Side-chain changes in a nanobody designed against peptidase M15

The starting design was a nanobody (VHH) modelled against peptidase M15 from Caudoviricetes, sitting across helices and adjoining loops of the target. Numbering runs sequentially along each chain rather than following an antibody scheme.

Target: MFKFEERWPNFSKKELACRCGSCSVDSWENINFESLDKLQKMRIALGFAMPISSAFRCKNHKSEKSKKEPGAHGHGQGFDIACSHEQALTILECARKFGFTGVGVKQKGGGRFVHVDDMPNEPGKNRPRPHVWSY

Starting nanobody: EVQLVESGGRLVRTGGSLRLSCAASGDNISNYGFGWFRQAPGKEREVVAEIASSGSRTWHADFVKGRFTISRDNAKNTVYLQMNSLKPEDTAVYYCAALDVSDLSSDEWHWGQGTQVTVSS

The two are predicted to dock like this:
């Protein structure tokens, strides 16, 4: 069987875990492993650090509490990559190539990130894919 | 399908230099991103340096910045790690690893066997 550090050497369990304040680091295990594989491929292809500001979110996470159904982060398929400027543009340019069809852009003010996910196309759940949005 | 063999690890004195090679066979490396990793006894494997498939972008961990340089020569199907100003803390088994970034259906890293670097005081 694989070890975490051999399959995903550029990421940590802590940054992938839910940050609701009640989850342990073990919540990272709710990450969709195929989605994380895509993220690892993009990371090595781009050749720059991709700090994860948010990944898995449990039902008690502030951003998930009011949702009728889990979003991309709740399915373990969403990753918010802390980035700005040239790196953000490069991630936007490459996300689709690496299998990410949902792209959210927050590049205004502080706390800049790009969200990527590989959620299926579900227009009936107001989740069309491919899709780009801004925060 | 790609196979990697590291070489060049040996005993060197503090302040010395060493160049590691990662020879690839079974596929050409043009579609692969590469990393050099190291693992000291009792520690987890950690990334040292990475190079994009294009070769135009590299990344180095802060603890080796200014001392180590990753490079690739696609014509020779080889990736290198130039290690300068070596310290005893650099003592480890060094691994190269490759990930095919053009084939989304393949998600397996290809690891070499490792080469031992020992830095004596």
């Amino acid at each position: 069987m694989f070890k975490f550090e051999e399959r995903w050497p550029n990421f940590s369990k802590k940054e992938l875990a839910c940050r609701c304040g009640s989850c342990s680091v073990d919540s990272w295990e709710n990450i969709n492993f195929e989605s994380l594989d895509k993220l690892q491929k993009m990371r090595i292809a781009l050749g720059f650090a991709m700090p994860i500001s948010s990944a898995f979110r449990c039902k008690n996470h502030k951003s998930e509490k009011s949702k009728k159904e889990p979003g991309a982060h709740g399915h373990g398929q969403g990753f918010d990559i802390a980035c700005s400027h040239e790196q953000a543009l490069t991630i936007l340019e490459c996300a689709r190539k690496f299998g990410f069809t949902g792209v959210g852009v927050k590049q205004k003010g502080g706390g800049r990130f790009v969200h990527v996910d590989d959620m299926p196309n579900e227009p009936g759940k107001n989740r069309p894919r491919p899709h780009v949005w801004s925060y | 399908e790609v196979q990697l063999v590291e070489s060049g690890g040996r005993l060197v004195r503090t302040g010395g230099s060493l160049r590691l090679s990662c020879a690839a066979s079974g596929d050409n490396i043009s579609n692969y991103g590469f990393g050099w990793f190291r693992q000291a006894p009792g520690k987890e494997r950690e990334v040292v340096a990475e190079i994009a498939s294009s070769g135009s972008r590299t990344w180095h961990a802060d603890f080796v910045k200014g001392r180590f340089t990753i490079s690739r020569d696609n014509a020779k199907n080889t990736v290198y790690l130039q290690m300068n100003s070596l310290k005893p803390e650099d003592t480890a088994v060094y691994y190269c690893a490759a990930l095919d970034v053009s084939d989304l259906s393949s998600d397996e890293w290809h690891w070499g066997q490792g080469t031992q670097v020992t830095v004596s005081s």

The nanobody's CDR3 loop lay along the target helix carrying Asp37, Gln40, Lys41, Ile44 and Ala45, and its backbone formed hydrogen bonds with Lys41. CDR2 reached the target's Asn10, Arg43, Ile44 and Phe48, while framework residues covered its Glu6 and Pro9. All structures and outcomes here were predicted rather than measured, and real binding may differ. Each variant was made from, and compared with, the best design so far, called the reference.

The first change, Leu104→Pro, replaced a CDR3 leucine that rested against the target's Phe98. The variant scored far below the reference and could not be placed reliably on the target. Proline has less reach and restricts the backbone, so it may have both lost the contact and distorted the loop.

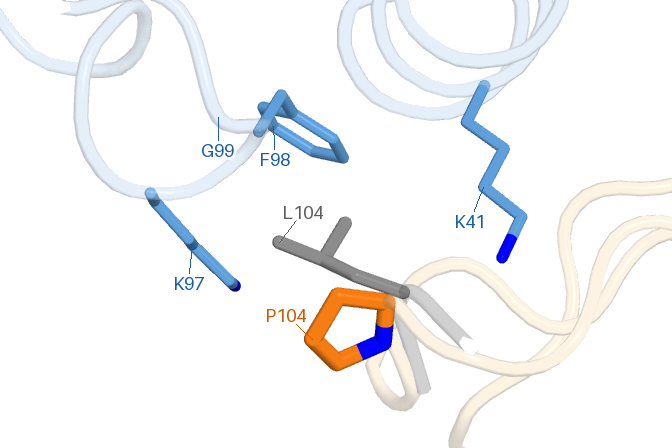
Leu104→Pro, with the old side chain gray, the new one orange, and target Lys41, Lys97, Phe98 and Gly99 blue. The close-ups each come from a single predicted structure, whose polar contacts are dashed; the text goes by what most predictions agree on, which may be fewer bonds.

In CDR1, Gly33→Asn added a side chain where glycine had only grazed the target's Ile44. It scored far below the reference, and no dependable binding arrangement emerged. There was probably too little room for asparagine so close to the helix.

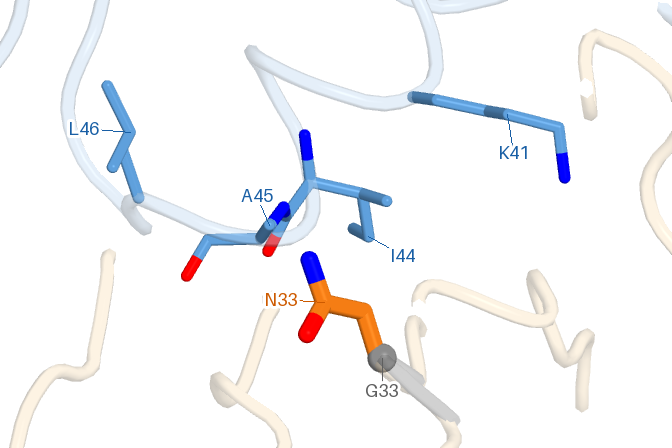
Gly33→Asn, overlaid on the reference pose, with target Lys41, Ile44, Ala45 and Leu46.

Asp107→Ile altered a CDR3 aspartate that lay against the target's Asp37, with their negative charges close together. This variant scored above the reference and took its place. Isoleucine still touched Asp37, so the likely benefit was removing the repulsion while keeping the packing.

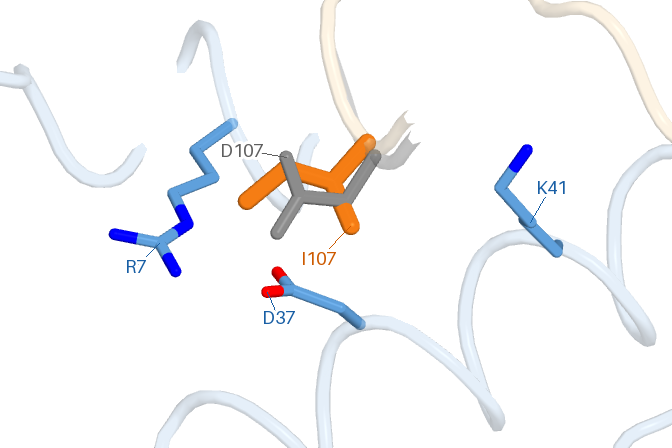
Asp107→Ile beside target Arg7, Asp37 and Lys41.

Asp103→Trp changed a CDR3 residue whose backbone hydrogen-bonded to the target's Lys41. The result scored far below the reference. Tryptophan reached the target's Lys97, but the backbone bonds to Lys41 moved from binder positions 100, 103 and 106 to Ser102 and Ser105. The binder's Leu104 also left target Phe98, while its Val101 gained contact with target Ile44. The bulky ring apparently rearranged the loop at a cost the new contacts did not repay.

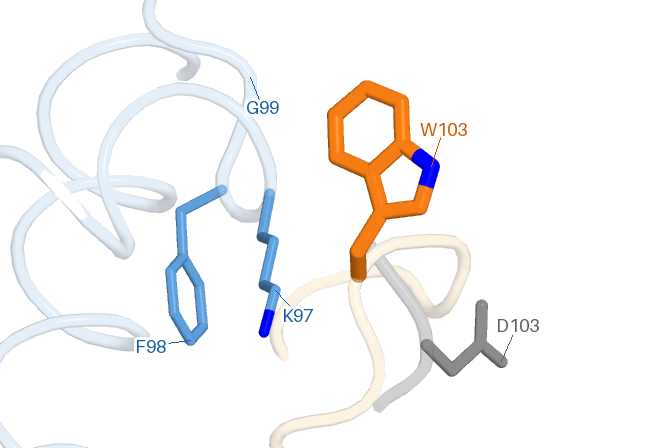
Asp103→Trp with target Lys97, Phe98 and Gly99.

Ser106→Arg involved another CDR3 residue bonded through its backbone to the target's Lys41. It scored far below the reference, leaving the nanobody's position uncertain. Although arginine has the same backbone atoms, its long, charged side chain may have disturbed the turn that presented them.

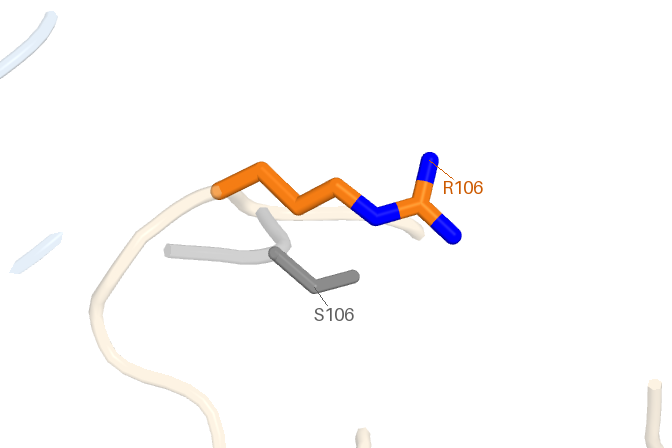
Ser106→Arg, with no target residue near enough to be drawn.

Leu104→Val shortened the CDR3 side chain that leaned on the target's Phe98. This variant scored below the reference. Valine only brushed the target's Lys41, Lys97 and Phe98, suggesting that a hydrophobic residue was not enough unless it could reach the aromatic ring.

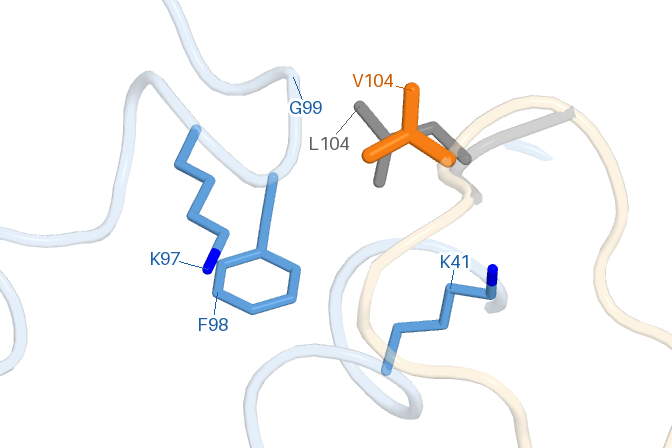
Leu104→Val with target Lys41, Lys97, Phe98 and Gly99.

Trp109→Asp replaced a CDR3 tryptophan that nestled against the target's Arg7, Pro9, Gln40 and Ile44 and hydrogen-bonded to the Arg7 backbone. It scored far below the reference, with no trustworthy placement. A small carboxylate presumably could replace neither the broad surface of the indole ring nor its hydrogen-bond donor.

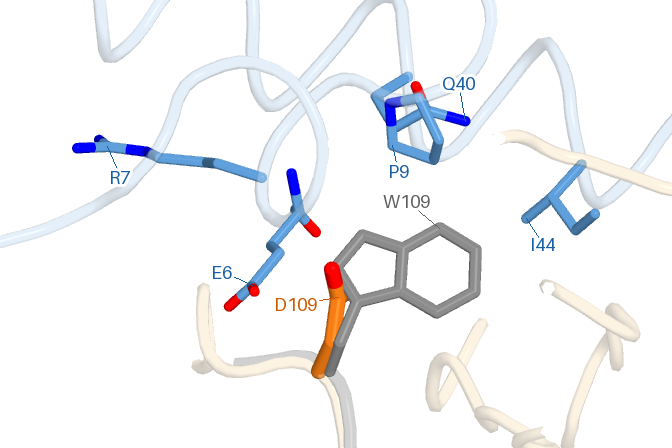
Trp109→Asp, overlaid on the reference pose, with target Glu6, Arg7, Pro9, Gln40 and Ile44.

In CDR2, Ala52→Asn enlarged a residue that made only glancing contact with the target from Ile44 to Gly47. Scoring above the reference, it was carried forward alongside Ile107. Asparagine settled against the target's Ala45, and the binder's Val101 gained contact with target Ile44. The larger side chain probably filled spare room at the end of the helix.

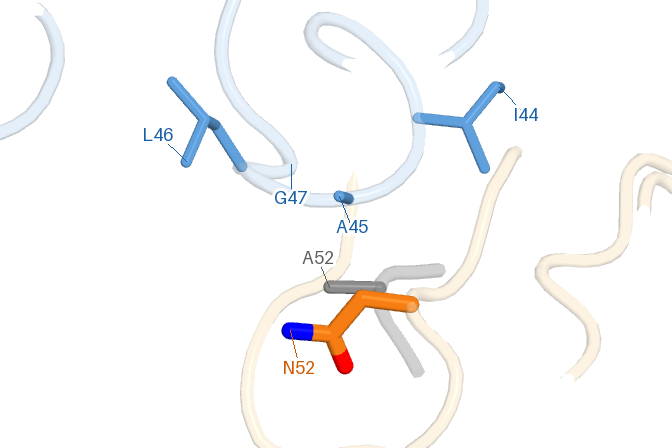
Ala52→Asn near target Ile44, Ala45, Leu46 and Gly47.

Phe34→Met exchanged a CDR1 residue that had no persistent contact with the target. The variant scored about level with the reference and was not kept. Methionine made no steady contact either, although the binder's Trp109 gained a hydrogen bond to the backbone of target Glu6. Either hydrophobic residue seemed acceptable away from the interface.

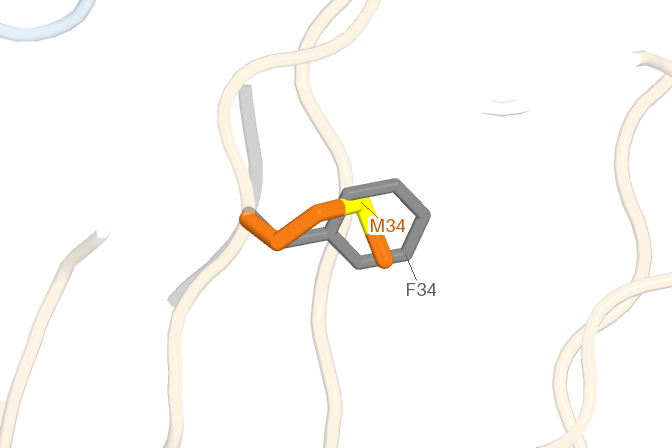
Phe34→Met, with no target residue within drawing range.

Arg57→Val changed a CDR2 arginine that, in the reference, lay against the target's Gly47. It scored far below the reference. Valine also lay against Gly47, so the contacts did not explain the drop. An effect of its branched side chain on the shape of CDR2 was one possibility.

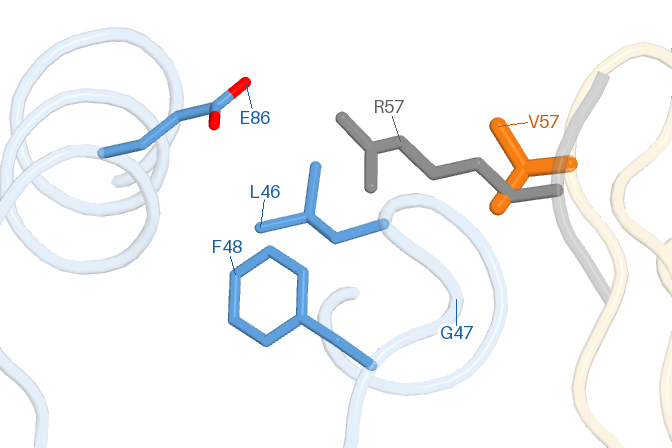
Arg57→Val with target Leu46, Gly47, Phe48 and Glu86.

Next door, Thr58→Tyr put an aromatic ring where threonine had skimmed the target's Gly47. This scored far below the reference. Tyrosine touched Gly47 just as lightly, while the binder's Arg57 shifted from that residue to target Leu46. Framework residues Glu44 and Arg45 lost their packing against target Glu5 and Glu6, respectively. Such distant losses suggested that the whole nanobody had tilted.

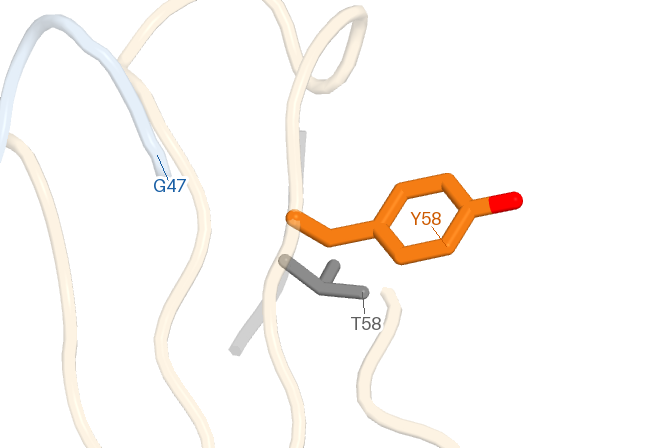
Thr58→Tyr beside target Gly47.

Trp109→Asn put a neutral amide in place of the CDR3 ring that spanned the target's Arg7, Pro9, Gln40 and Ile44. It scored far below the reference, and the predicted complex was too uncertain to interpret. Asparagine is uncharged and can donate a hydrogen bond, yet it fared like aspartate, pointing to the missing ring as the likely problem in both.

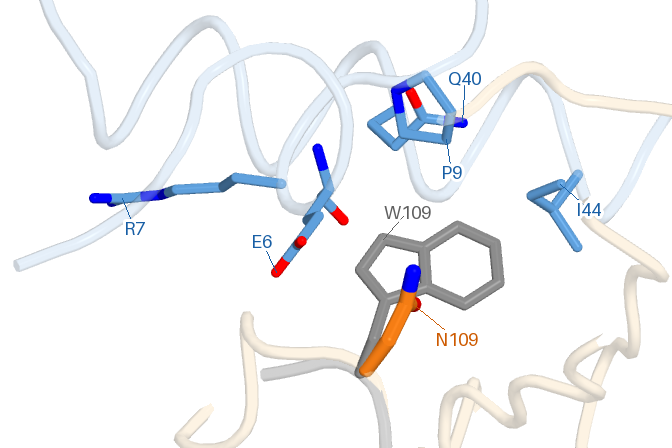
Trp109→Asn, overlaid on the reference pose, with target Glu6, Arg7, Pro9, Gln40 and Ile44.

Leu104→Glu introduced a charge at the CDR3 contact with the target's Phe98. It scored about the same as the reference, so leucine stayed. Glutamate lay against target Phe98 and Gly99 and hydrogen-bonded to the Gly99 backbone. The target's Lys41 gained a salt bridge with binder Asp103 and hydrogen bonds with Ser105, but lost its bond to Ser106. Taken with proline and valine, this suggested that reach mattered more here than hydrophobicity.

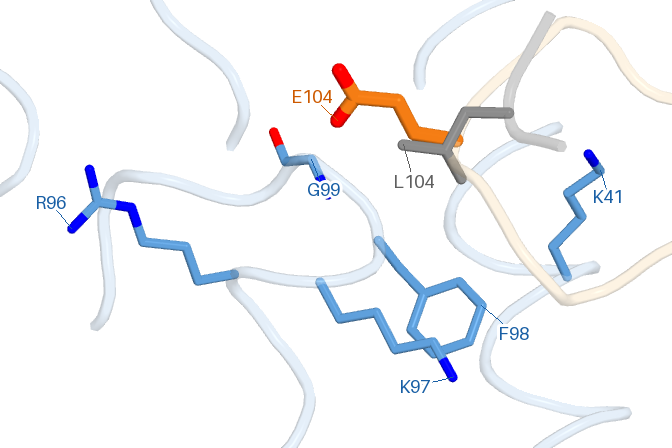
Leu104→Glu with target Lys41, Arg96, Lys97, Phe98 and Gly99.

Glu50→Asp shortened a CDR2 residue that hydrogen-bonded to the target's Asn10, formed a salt bridge with its Arg43 and touched its Ile44. The variant scored above the reference and replaced it. Aspartate kept all of these interactions, so the contacts alone did not account for the gain. Perhaps the shorter, less flexible side chain held its charge in place more easily.

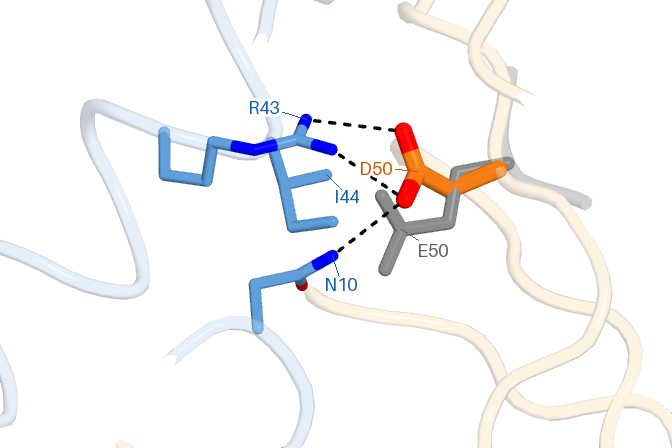
Glu50→Asp with target Asn10, Arg43 and Ile44.

Ile107→Leu moved the branch point of the CDR3 side chain resting on the target's Asp37. It scored roughly even with the reference and was not adopted. Leucine touched both Asp37 and the target's Lys41. Both isomers avoided the charge repulsion, which was probably the main requirement here.

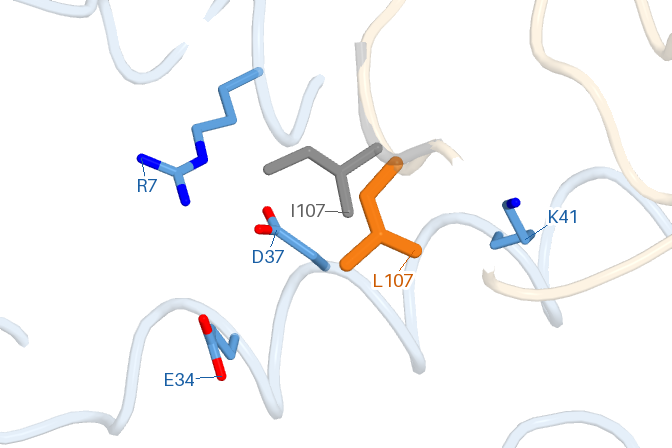
Ile107→Leu with target Arg7, Glu34, Asp37 and Lys41.

Thr58→Val swapped a hydroxyl for a methyl group on the CDR2 residue that lightly touched the target's Gly47. It scored about level with the reference, and threonine remained. Valine made the same faint contact. Set beside the tyrosine variant, this implied that compact size counted for more than the hydroxyl.

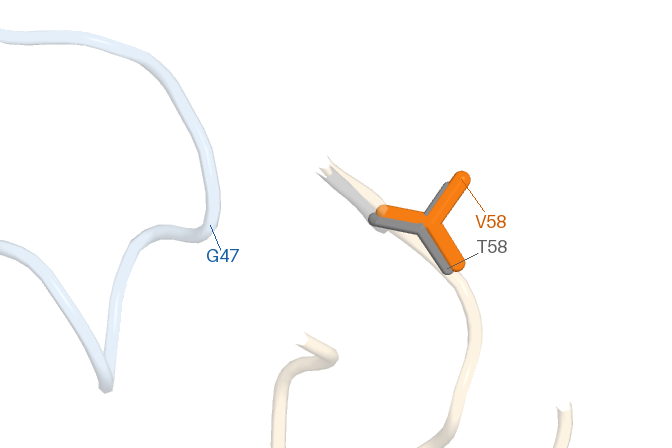
Thr58→Val beside target Gly47.

The best design overall combined Glu50→Asp, Ala52→Asn and Asp107→Ile. It scored far above the starting design, and its interface was predicted with confidence.

Final nanobody: EVQLVESGGRLVRTGGSLRLSCAASGDNISNYGFGWFRQAPGKEREVVADINSSGSRTWHADFVKGRFTISRDNAKNTVYLQMNSLKPEDTAVYYCAALDVSDLSSIEWHWGQGTQVTVSS

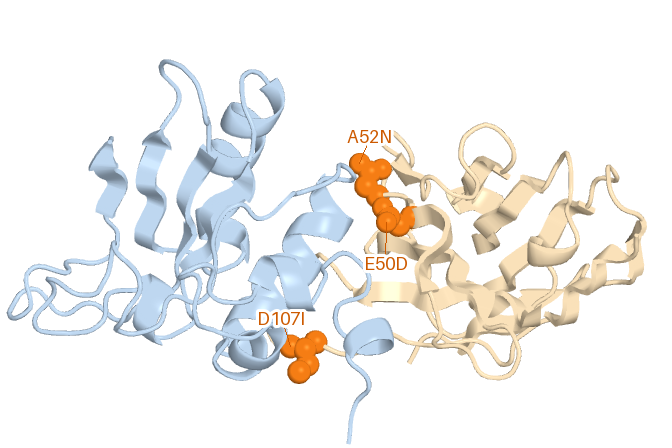
The final complex, with the target pale blue, the nanobody pale orange, and side chains that differ from the start as orange spheres.

Against this target, the predictions favored a binder that covered the helix from Asp37 to Ala45 and cradled its Lys41 with the CDR3 backbone at positions 100, 103 and 106. The binder's Leu99 and Val101 supplied hydrophobic packing there, while framework Phe37, Arg45, Val47 and Trp111 covered target Glu6 and Pro9. The preferred side chains were tryptophan at 109, a short acid at 50 facing target Asn10 and Arg43, asparagine at 52 against target Ala45, an aliphatic residue at 107, and one at 104 long enough to reach target Phe98. The predictions also favored keeping the binder's Gly33 and Arg57 and a compact residue at 58. They argued against a negative charge at 107 beside target Asp37, small polar residues at 109, proline or valine at 104, and bulky replacements at 103 or 106 in the loop around target Lys41.